A minibinder against Vitreoscilla methylated-DNA--[protein]-cysteine S-methyltransferase: what each change did at the interface

The target is methylated-DNA--[protein]-cysteine S-methyltransferase from Vitreoscilla, possibly one domain of it. Enzymes of this family repair alkylated DNA by moving the alkyl group onto one of their own cysteines. All structures and binding effects described here were computed, not measured in a lab, so whether any of these designs really binds is unknown.

Target sequence: MTPTLTHYIHPVLGCLQLRFNDDVLIKVDLPYPHLYQEANASLPLIWQTQFDAYFTGRLQSFEGDILIQGSEHDRKVWQAMLNTPYGQTRTYGDVAKEIGSAAQAVGQACKRNPVPLIIPCHRIVGQHHIGGYSGGTGDDTLSIKHWLLEHERTHAS

The site is mostly loop. One stretch runs from Ile9 to Cys15, with Pro11 and Val12 exposed in the middle. A second runs from Tyr32 to Glu38 and offers two tyrosines and an acid. Asp139, Leu142, Ser143 and Trp147 complete the surface. The binder is a 92-residue helical protein that meets the site mainly through helices 3 and 4, with a little help from helix 2.

Starting binder sequence: SRLDRLLDEIFELIVERAREAEDEEEIEEFADELVDIFIEKQGEPIVTSERDRFDLGLMLINQIELARQVPPEKAERIFRETMEKFLEMISQ

Predicted starting complex, target first:
């Protein structure tokens, strides 16, 4: 079966690309710097509804059929991300202590996250940049991360 | 309409200049210039808060980068869809 590629267009963040295999979500690409790829199907309604609800502050966690593949270490890191509450953050070091790892290894597992946003890697931060909305354009992934954190902080209470 | 002409002007600048930017800083500077143009020419104040200005800038950064990767006709369709959603979002 050929994987399906779908889009979610957010008015600020741009074009999110979601890939499915047999109706199971397998990858999310946040925009810039990822290469644009043409969608070959519409985003399933259940996912469209959840993204609409998330970006309007009405949804705090995603549900659905998701295939997540990674090492045991990756899975521990990604579970720690899922356990980080909406609107809150943890440091790479705090996660490392929890799972018996090192901060740099946690950071690498964060980069390997196949479904950012859904597994909330934006909620894991370095100590020097906690809560900053400073400058945001030296790294587009960092700018999107700061936007997501501010979005969640605004709607958390 | 005035808004339609403004959006056409902004998009024409994007198509003309998106590939001239050599790094992320130049893309940001270009986006800031487009925000200033929008603010100056919007007439009735649509984008007014610092939050809306920041969000417009981030949106335009993403549209500039998209325009570097796809043909102008596709970039225009996405730009128009995105801008419509943006204006709806800030009007609520």
């Amino acid at each position: 079966m050929t994987p399906t590629l779908t889009h979610y267009i957010h008015p600020v963040l741009g074009c999110l690309q979601l890939r499915f295999n047999d109706d199971v979500l397998i990858k999310v690409d946040l925009p810039y710097p990822h290469l644009y790829q043409e969608a070959n199907a519409s985003l399933p309604l259940i996912w469209q509804t959840q993204f609409d609800a998330y970006f309007t502050g009405r949804l705090q966690s995603f549900e659905g059929d998701i295939l997540i593949q990674g090492s045991e270490h990756d899975r521990k890191v990604w579970q720690a991300m899922l356990n980080t509450p909406y609107g809150q953050t943890r440091t790479y070091g705090d996660v490392a202590k929890e799972i018996g790892s090192a901060a740099q290894a946690v950071g690498q597992a964060c980069k390997r996250n196949p479904v950012p946003l859904i597994i909330p890697c934006h909620r894991i931060v370095g100590q020097h940049h906690i809560g900053g909305y400073s400058g945001g354009t030296g790294d587009d992934t960092l700018s999107i991360k700061h936007w997501l954190l501010e979005h969640e902080r605004t709607h958390a209470s | 309409s005035r808004l339609d002409r403004l959006l056409d002007e902004i998009f024409e600048l994007i198509v003309e200049r998106a590939r001239e930017a050599e790094d992320e800083e130049e893309i940001e500077e270009f986006a800031d210039e487009l925000v200033d143009i929008f603010i100056e020419k919007q007439g009735e104040p649509i984008v007014t808060s610092e939050r809306d200005r920041f969000d417009l800038g981030l949106m335009l950064i993403n549209q500039i980068e998209l325009a570097r990767q796809v043909p102008p006709e596709k970039a225009e369709r996405i730009f128009r869809e995105t801008m419509e959603k943006f204006l709806e979002m800030i009007s609520q």

Each variant below was compared with the running best, which at the outset was this starting design.

The first variant carried Asp55Asn. Asp55, in binder helix 3, lay against target Val12 and hydrogen-bonded to target Trp147. According to the prediction, the Asp55Asn variant bound the target about as well as the running best, which was kept. Asn55 held both contacts. Asn is close to Asp in size and still polar, so the hydrogen bond probably mattered more here than the negative charge.

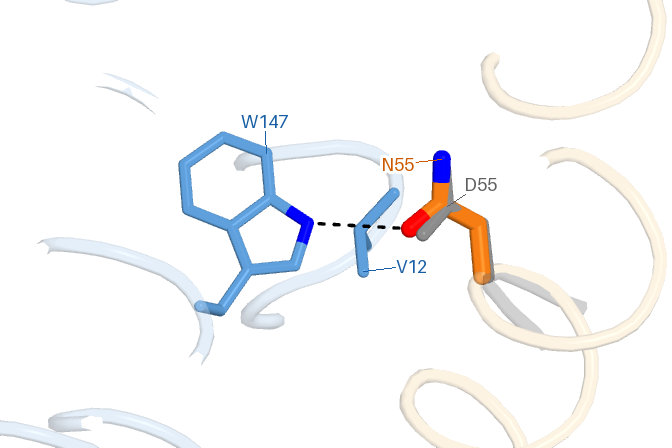
Close-up of Asp55Asn, with the old side chain in gray, the new one in orange and target residues Val12 and Trp147 in blue. In every panel, a dashed line is a polar contact in that particular model; the discussion ignores those that don't recur across predictions.

The next variant combined Glu24His + Asp55Thr + Gln69Leu. Glu24, in helix 2, rested on target Tyr32 but sat near the like-charged Asp140. Asp55 made the contacts just described, and Gln69, in helix 3, hydrogen-bonded to the backbone of target Tyr36. Carrying these three changes, the binder was predicted to be severely impaired in binding, and the running best stayed. The modelled placement was too uncertain for new contacts to be read. Leu69 cannot make a side-chain hydrogen bond, which may have contributed, but the three changes cannot be separated.

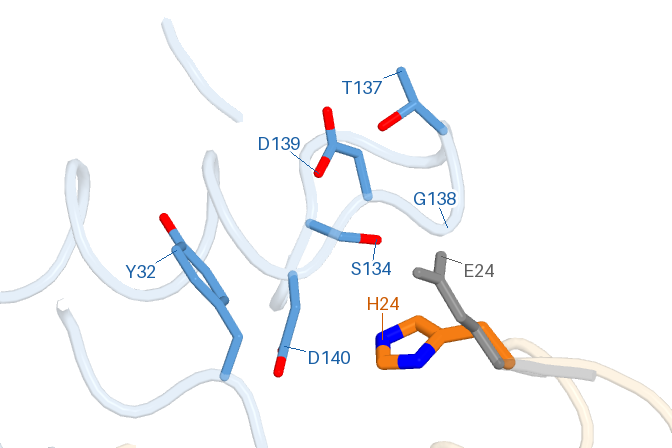
Close-up of Glu24His with target residues Tyr32, Ser134, Thr137, Gly138, Asp139 and Asp140.

Thr82Glu came alone. Thr82, in helix 4, touched target Pro11. Note: this change was expected to weaken the complex with the target greatly, so it was not carried forward. No reliable pose came out of the prediction. The likely reason is that a longer, charged side chain suits the nonpolar surface around Pro11 poorly.

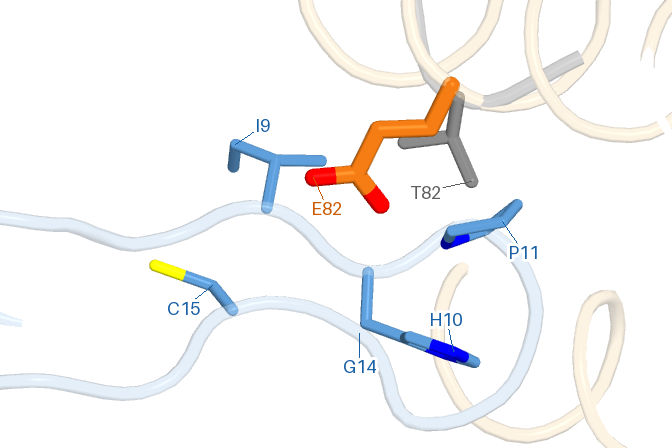
Close-up of Thr82Glu, laid onto the earlier design's pose, with target residues Ile9, His10, Pro11, Gly14 and Cys15.

Val70Ser was also a single change. Val70, in the loop between helices 3 and 4, lay against target Tyr36. According to the prediction, the Val70Ser variant bound the target far worse than the running best, which was retained. Its pose could not be trusted either. Serine is smaller and more polar than valine, so it probably gave up nonpolar contact with the tyrosine.

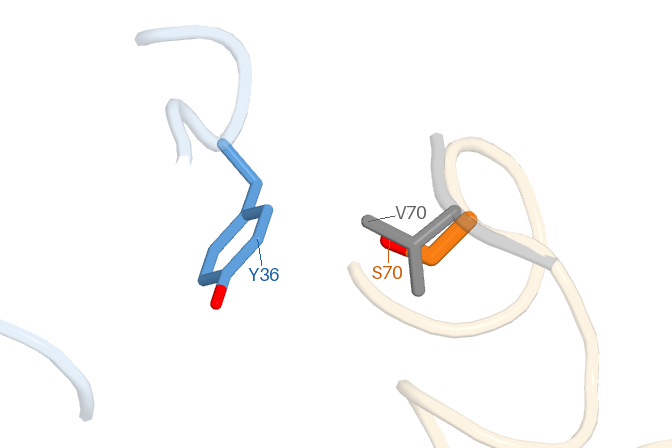
Close-up of Val70Ser with target residue Tyr36.

Glu25Asp + Glu65Asn followed. Glu25, in helix 2, had no steady contact with the target, while Glu65, in helix 3, rested on target Tyr32. Carrying both changes, the binder was predicted to be improved in binding relative to the running best, and it became the new running best. Asp25 still touched nothing steadily, and Asn65 kept to Tyr32. The visible difference was elsewhere: binder Glu24 no longer sat close to target Asp140. Relief of that like-charge repulsion may have helped, though neither change can claim the gain alone.

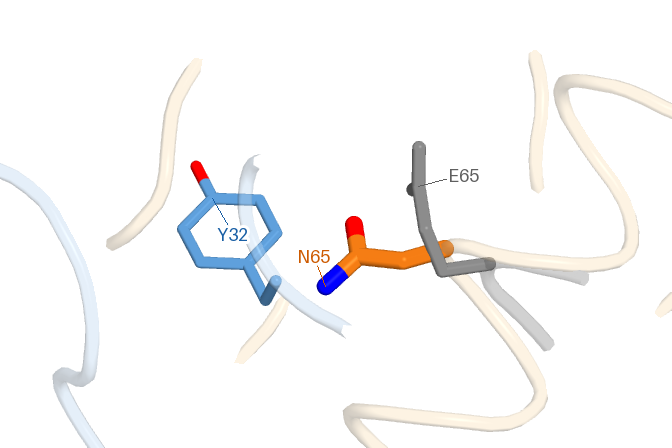
Close-up of Glu65Asn with target residue Tyr32.

Phe30Tyr + Thr82Val was built on that design. Phe30, in helix 2, had no steady target contact, and Thr82 touched target Pro11. Note: this pair was expected to leave the complex with the target about unchanged, and the running best stayed as it was. Tyr30 remained without a steady contact, Val82 stayed on Pro11, and binder Lys85 gained contact with target Ile9. Valine is nonpolar and close to threonine in size, which probably explains why it was tolerated.

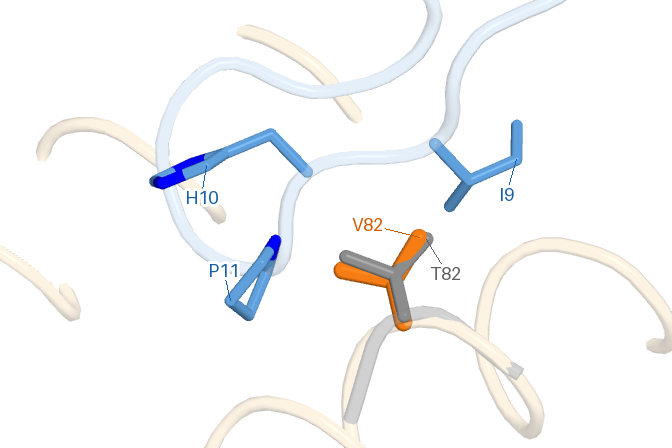
Close-up of Thr82Val with target residues Ile9, His10 and Pro11.

Lys85Phe was tested alone. Lys85, in helix 4, lay along target Pro11. According to the prediction, the Lys85Phe variant bound the target worse than the running best, so it was dropped. Phe85 still covered Pro11, and binder Lys74 gained a hydrogen bond to target Tyr36. However, binder Ile78 lost Tyr36 and binder Met89 lost Val12. The bulky ring may have disturbed its neighbors more than it added.

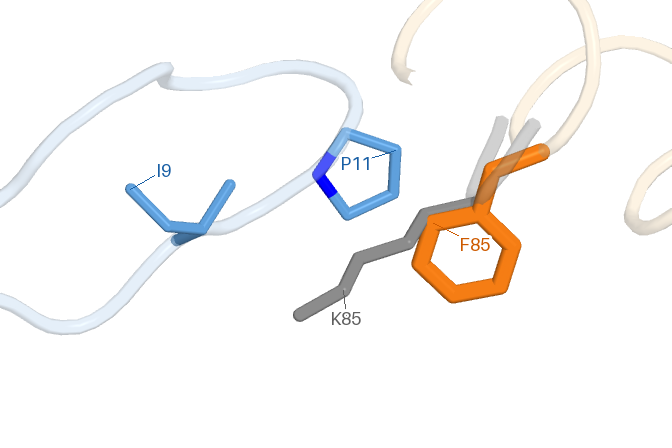
Close-up of Lys85Phe with target residues Ile9 and Pro11.

Phe54Arg, again a single change, was in helix 3, where Phe54 rested on target Tyr133 and His146. Carrying Phe54Arg, the binder was predicted to be improved in binding, and this variant became the new running best. Arg54 gave up those two contacts and formed a salt bridge with target Glu150. The attraction of opposite charges is the likely source of the gain.

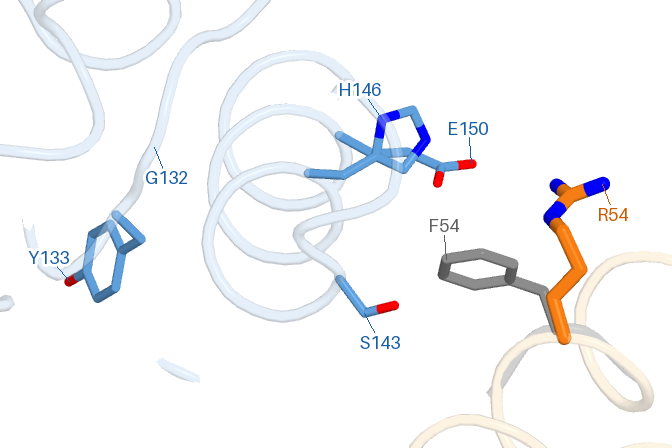
Close-up of Phe54Arg with target residues Gly132, Tyr133, Ser143, His146 and Glu150.

Arg51Glu + Leu58Ile + Lys74Glu came next. In helix 3, Arg51 grazed target Glu150 and Leu58 covered target Val12, Ser143 and Trp147. In helix 4, Lys74 lightly touched target Glu38. Note: the three changes together were expected to weaken the complex with the target, and they were not kept. Glu51 had no steady contact, Ile58 lost Ser143, and the Arg54 salt bridge to Glu150 disappeared. Glu74 hydrogen-bonded to Tyr36 but sat near Glu38. Putting negative charge near target acids is a plausible cause, though the shares are unknown.

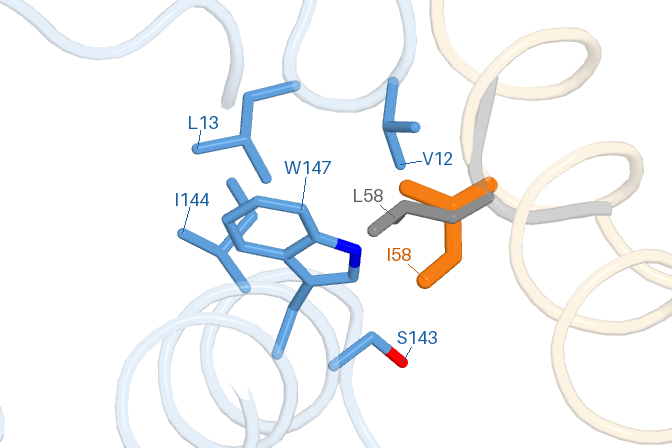
Close-up of Leu58Ile with target residues Val12, Leu13, Ser143, Ile144 and Trp147.

Asp55Val + Gln69Thr changed two polar positions of helix 3. Asp55 touched target Val12 and hydrogen-bonded to Trp147; Gln69 lay against target Leu35 and hydrogen-bonded to the backbone of Tyr36. According to the prediction, this variant bound the target far worse than the running best, which stayed in place. No dependable pose was available to show new contacts. Valine's side chain cannot hydrogen-bond to Trp147, a likely part of the loss, but Gln69Thr may share the blame.

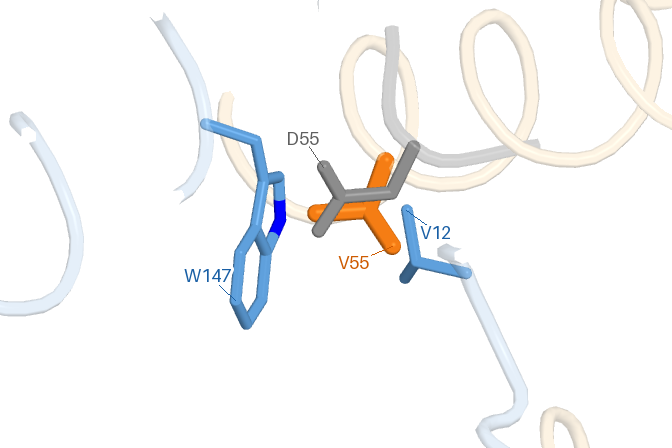
Close-up of Asp55Val with target residues Val12 and Trp147.

Met59Trp + Asn62His altered two more helix 3 positions. Met59 sat against target Val12, and Asn62 hydrogen-bonded to the backbone of target Val12 and Leu13. Carrying this pair, the binder was predicted to be impaired in binding, and the running best was unchanged. Trp59 only grazed Pro11 and Val12. His62 moved onto Gly14 and Cys15 without the backbone hydrogen bonds, while binder Glu24 gained Pro33. Losing those hydrogen bonds probably hurt, but the tryptophan cannot be excluded as a cause.

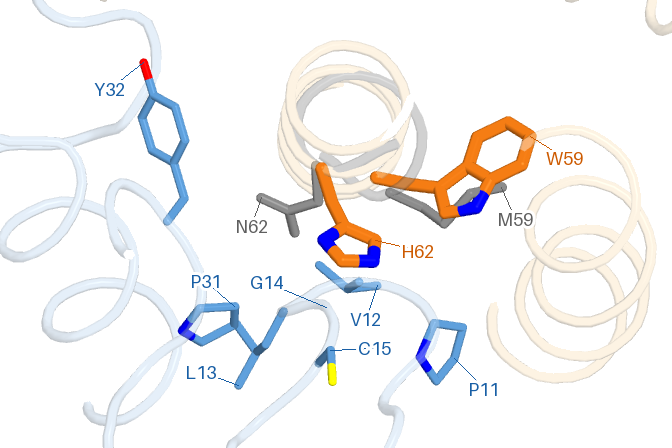
Close-up of Asn62His and Met59Trp with target residues Pro11, Val12, Leu13, Gly14, Cys15, Pro31 and Tyr32.

Arg51Gln + Asn65Asp was the next variant. Arg51 made slight contact with target Glu150, and Asn65 rested on target Tyr32. Note: this pair was expected to leave the complex with the target about unchanged, so nothing was carried forward. Gln51 had no steady contact, and Asp65 stayed on Tyr32. The Arg54 salt bridge to Glu150 and the Gln69 contact with Leu35 were both lost, and the contacts do not show what made up for them.

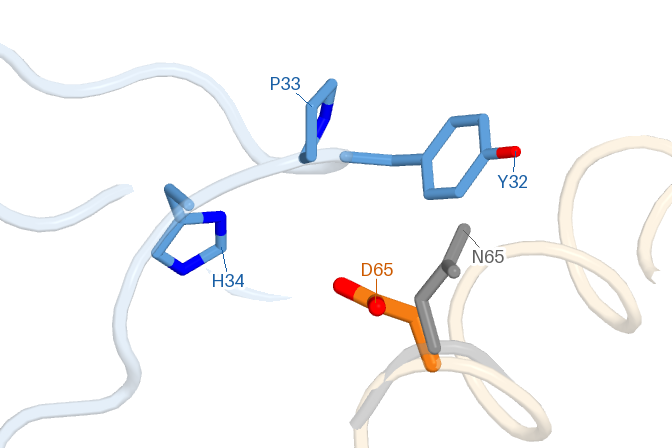
Close-up of Asn65Asp with target residues Tyr32, Pro33 and His34.

Met59Tyr + Phe86Trp put larger aromatic groups near Val12. Met59, in helix 3, and Phe86, in helix 4, both lay against that target residue. According to the prediction, this variant bound the target far worse than the running best, which was kept. Tyr59 and Trp86 each reached Pro11 as well as Val12, yet binder Met89 lost Val12. The extra bulk may have crowded this patch, although the contacts alone hardly explain so large a drop.

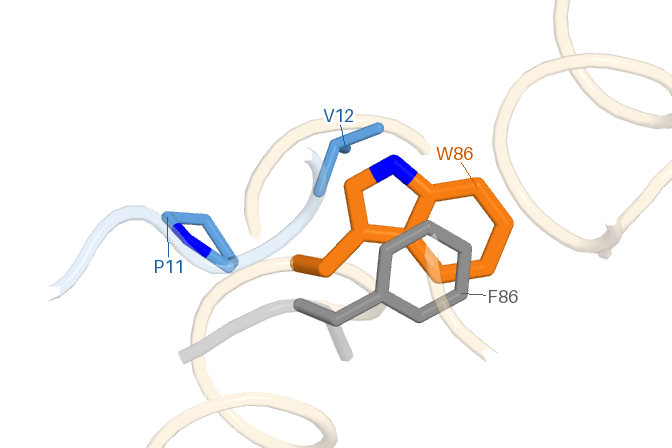
Close-up of Phe86Trp with target residues Pro11 and Val12.

Glu24Met + Glu28Asp + Leu58Asn spanned helices 2 and 3. Glu24 rested on target Tyr32, Glu28 had no steady contact, and Leu58 covered target Val12, Ser143 and Trp147. Carrying these changes, the binder was predicted to be impaired in binding, and the running best stood. Met24 kept Tyr32, Asp28 came near the like-charged Asp139, and Asn58 only brushed Val12 and Ser143, losing Trp147. Replacing a nonpolar side chain with a polar one at 58 is a likely contributor.

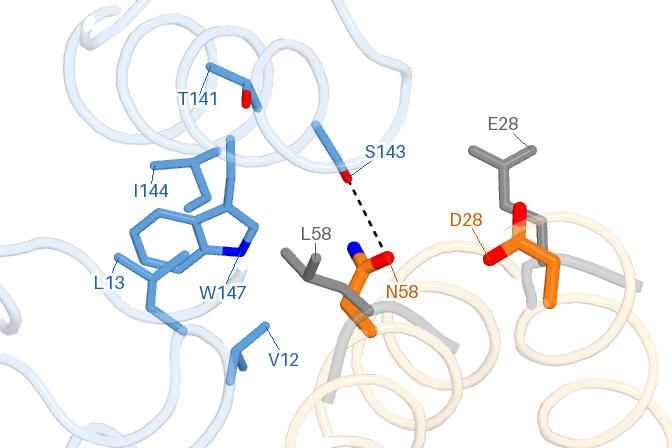
Close-up of Leu58Asn and Glu28Asp with target residues Val12, Leu13, Thr141, Ser143, Ile144 and Trp147.

Lys74Gln + Glu81Leu + Thr82Val were all in helix 4. Lys74 lightly touched target Glu38, Glu81 had no steady contact, and Thr82 lay on target Pro11. Note: the three changes together were expected to strengthen the complex with the target, and they were carried forward as the new running best. Gln74 settled against Glu38, Leu81 grazed Ile9, and Val82 covered Ile9, Pro11 and Gly14. Binder Arg77 gained a hydrogen bond to Tyr36 and a salt bridge with Glu38, and Lys85 gained Ile9, while Phe86 lost Val12. More nonpolar cover around Ile9 and Pro11 probably helped, but the gain belongs to the set.

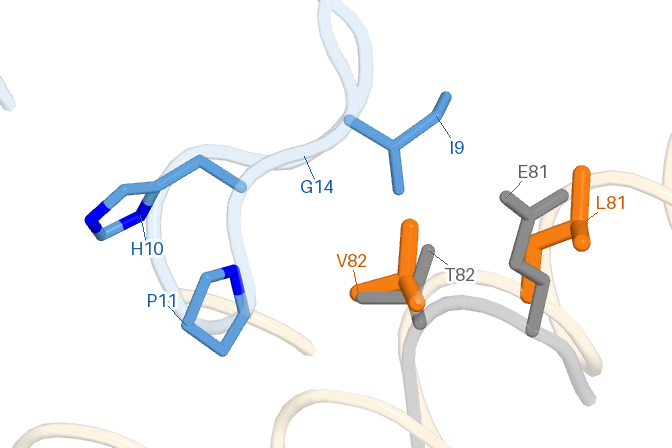
Close-up of Thr82Val and Glu81Leu with target residues Ile9, His10, Pro11 and Gly14.

Leu58Phe + Asn65Phe + Lys85Glu was made on that design. Leu58 covered target Val12, Leu142, Ser143 and Trp147; Asn65 rested on Tyr32; Lys85 touched Ile9 and Pro11. According to the prediction, this variant bound the target far worse than the running best, which was retained. Phe58 lost Trp147, Phe65 stayed on Tyr32, and Glu85 lost Ile9. The larger ring may have fitted poorly at 58, but the three effects cannot be told apart.

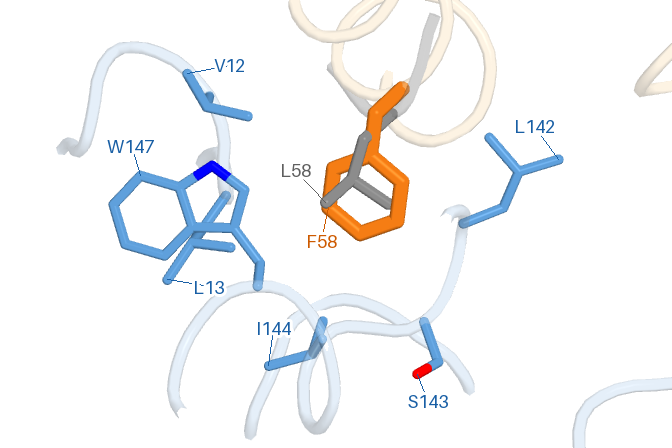
Close-up of Leu58Phe with target residues Val12, Leu13, Leu142, Ser143, Ile144 and Trp147.

The overall best was therefore the variant with Lys74Gln + Glu81Leu + Thr82Val, which also carried Glu25Asp, Glu65Asn and Phe54Arg. It was predicted to bind far better than the starting design.

Final binder sequence: SRLDRLLDEIFELIVERAREAEDEDEIEEFADELVDIFIEKQGEPIVTSERDRRDLGLMLINQINLARQVPPEQAERIFRLVMEKFLEMISQ

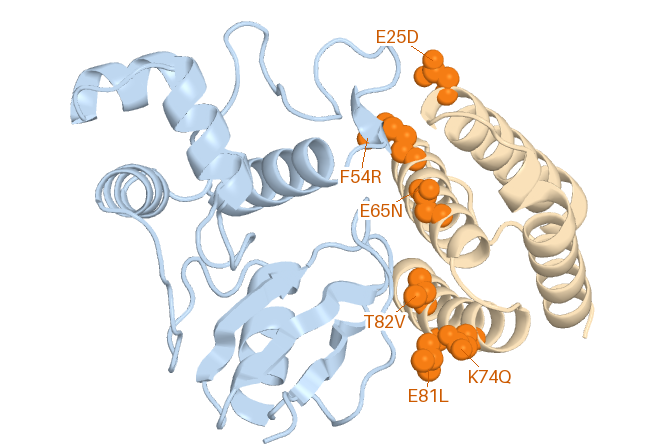
The whole final complex, with the target in pale blue, the binder in pale orange and the side chains that differ from the start as orange spheres.

What does this target want, as far as the predictions go? Around target Val12 and Trp147, they favor leucine at 58: isoleucine, asparagine and phenylalanine all appeared in weaker variants, though always alongside other changes. Position 55 needs a polar side chain that can hydrogen-bond to Trp147; Asp and Asn did equally well. Met59 and Phe86 are best left alone, since larger aromatics there came only with losses. Asn62 and Gln69 hold the target's backbone through their side chains, and no replacement tried kept a good prediction, again with the doubt that comes from combined changes.

Around Tyr36, the clearest lesson is to keep valine at 70. Near Ile9 and Pro11, position 82 favors a small, uncharged side chain, with valine giving the wider contact, and glutamate is to be avoided. Lysine suits 85 better than phenylalanine, and probably better than glutamate. At 65, against Tyr32, Asn and Asp looked interchangeable.

Charge deserves care, because Glu38, Asp139 and Glu150 are all acidic. The predictions favor arginine at 54, although its salt bridge could vanish without clear cost and is not among the final design's listed contacts. Arg77 pairs with Glu38 in that design, with neutral Gln74 beside it. Extra acids facing these residues are best avoided; Glu28, still near Asp139, remains a possible weak spot.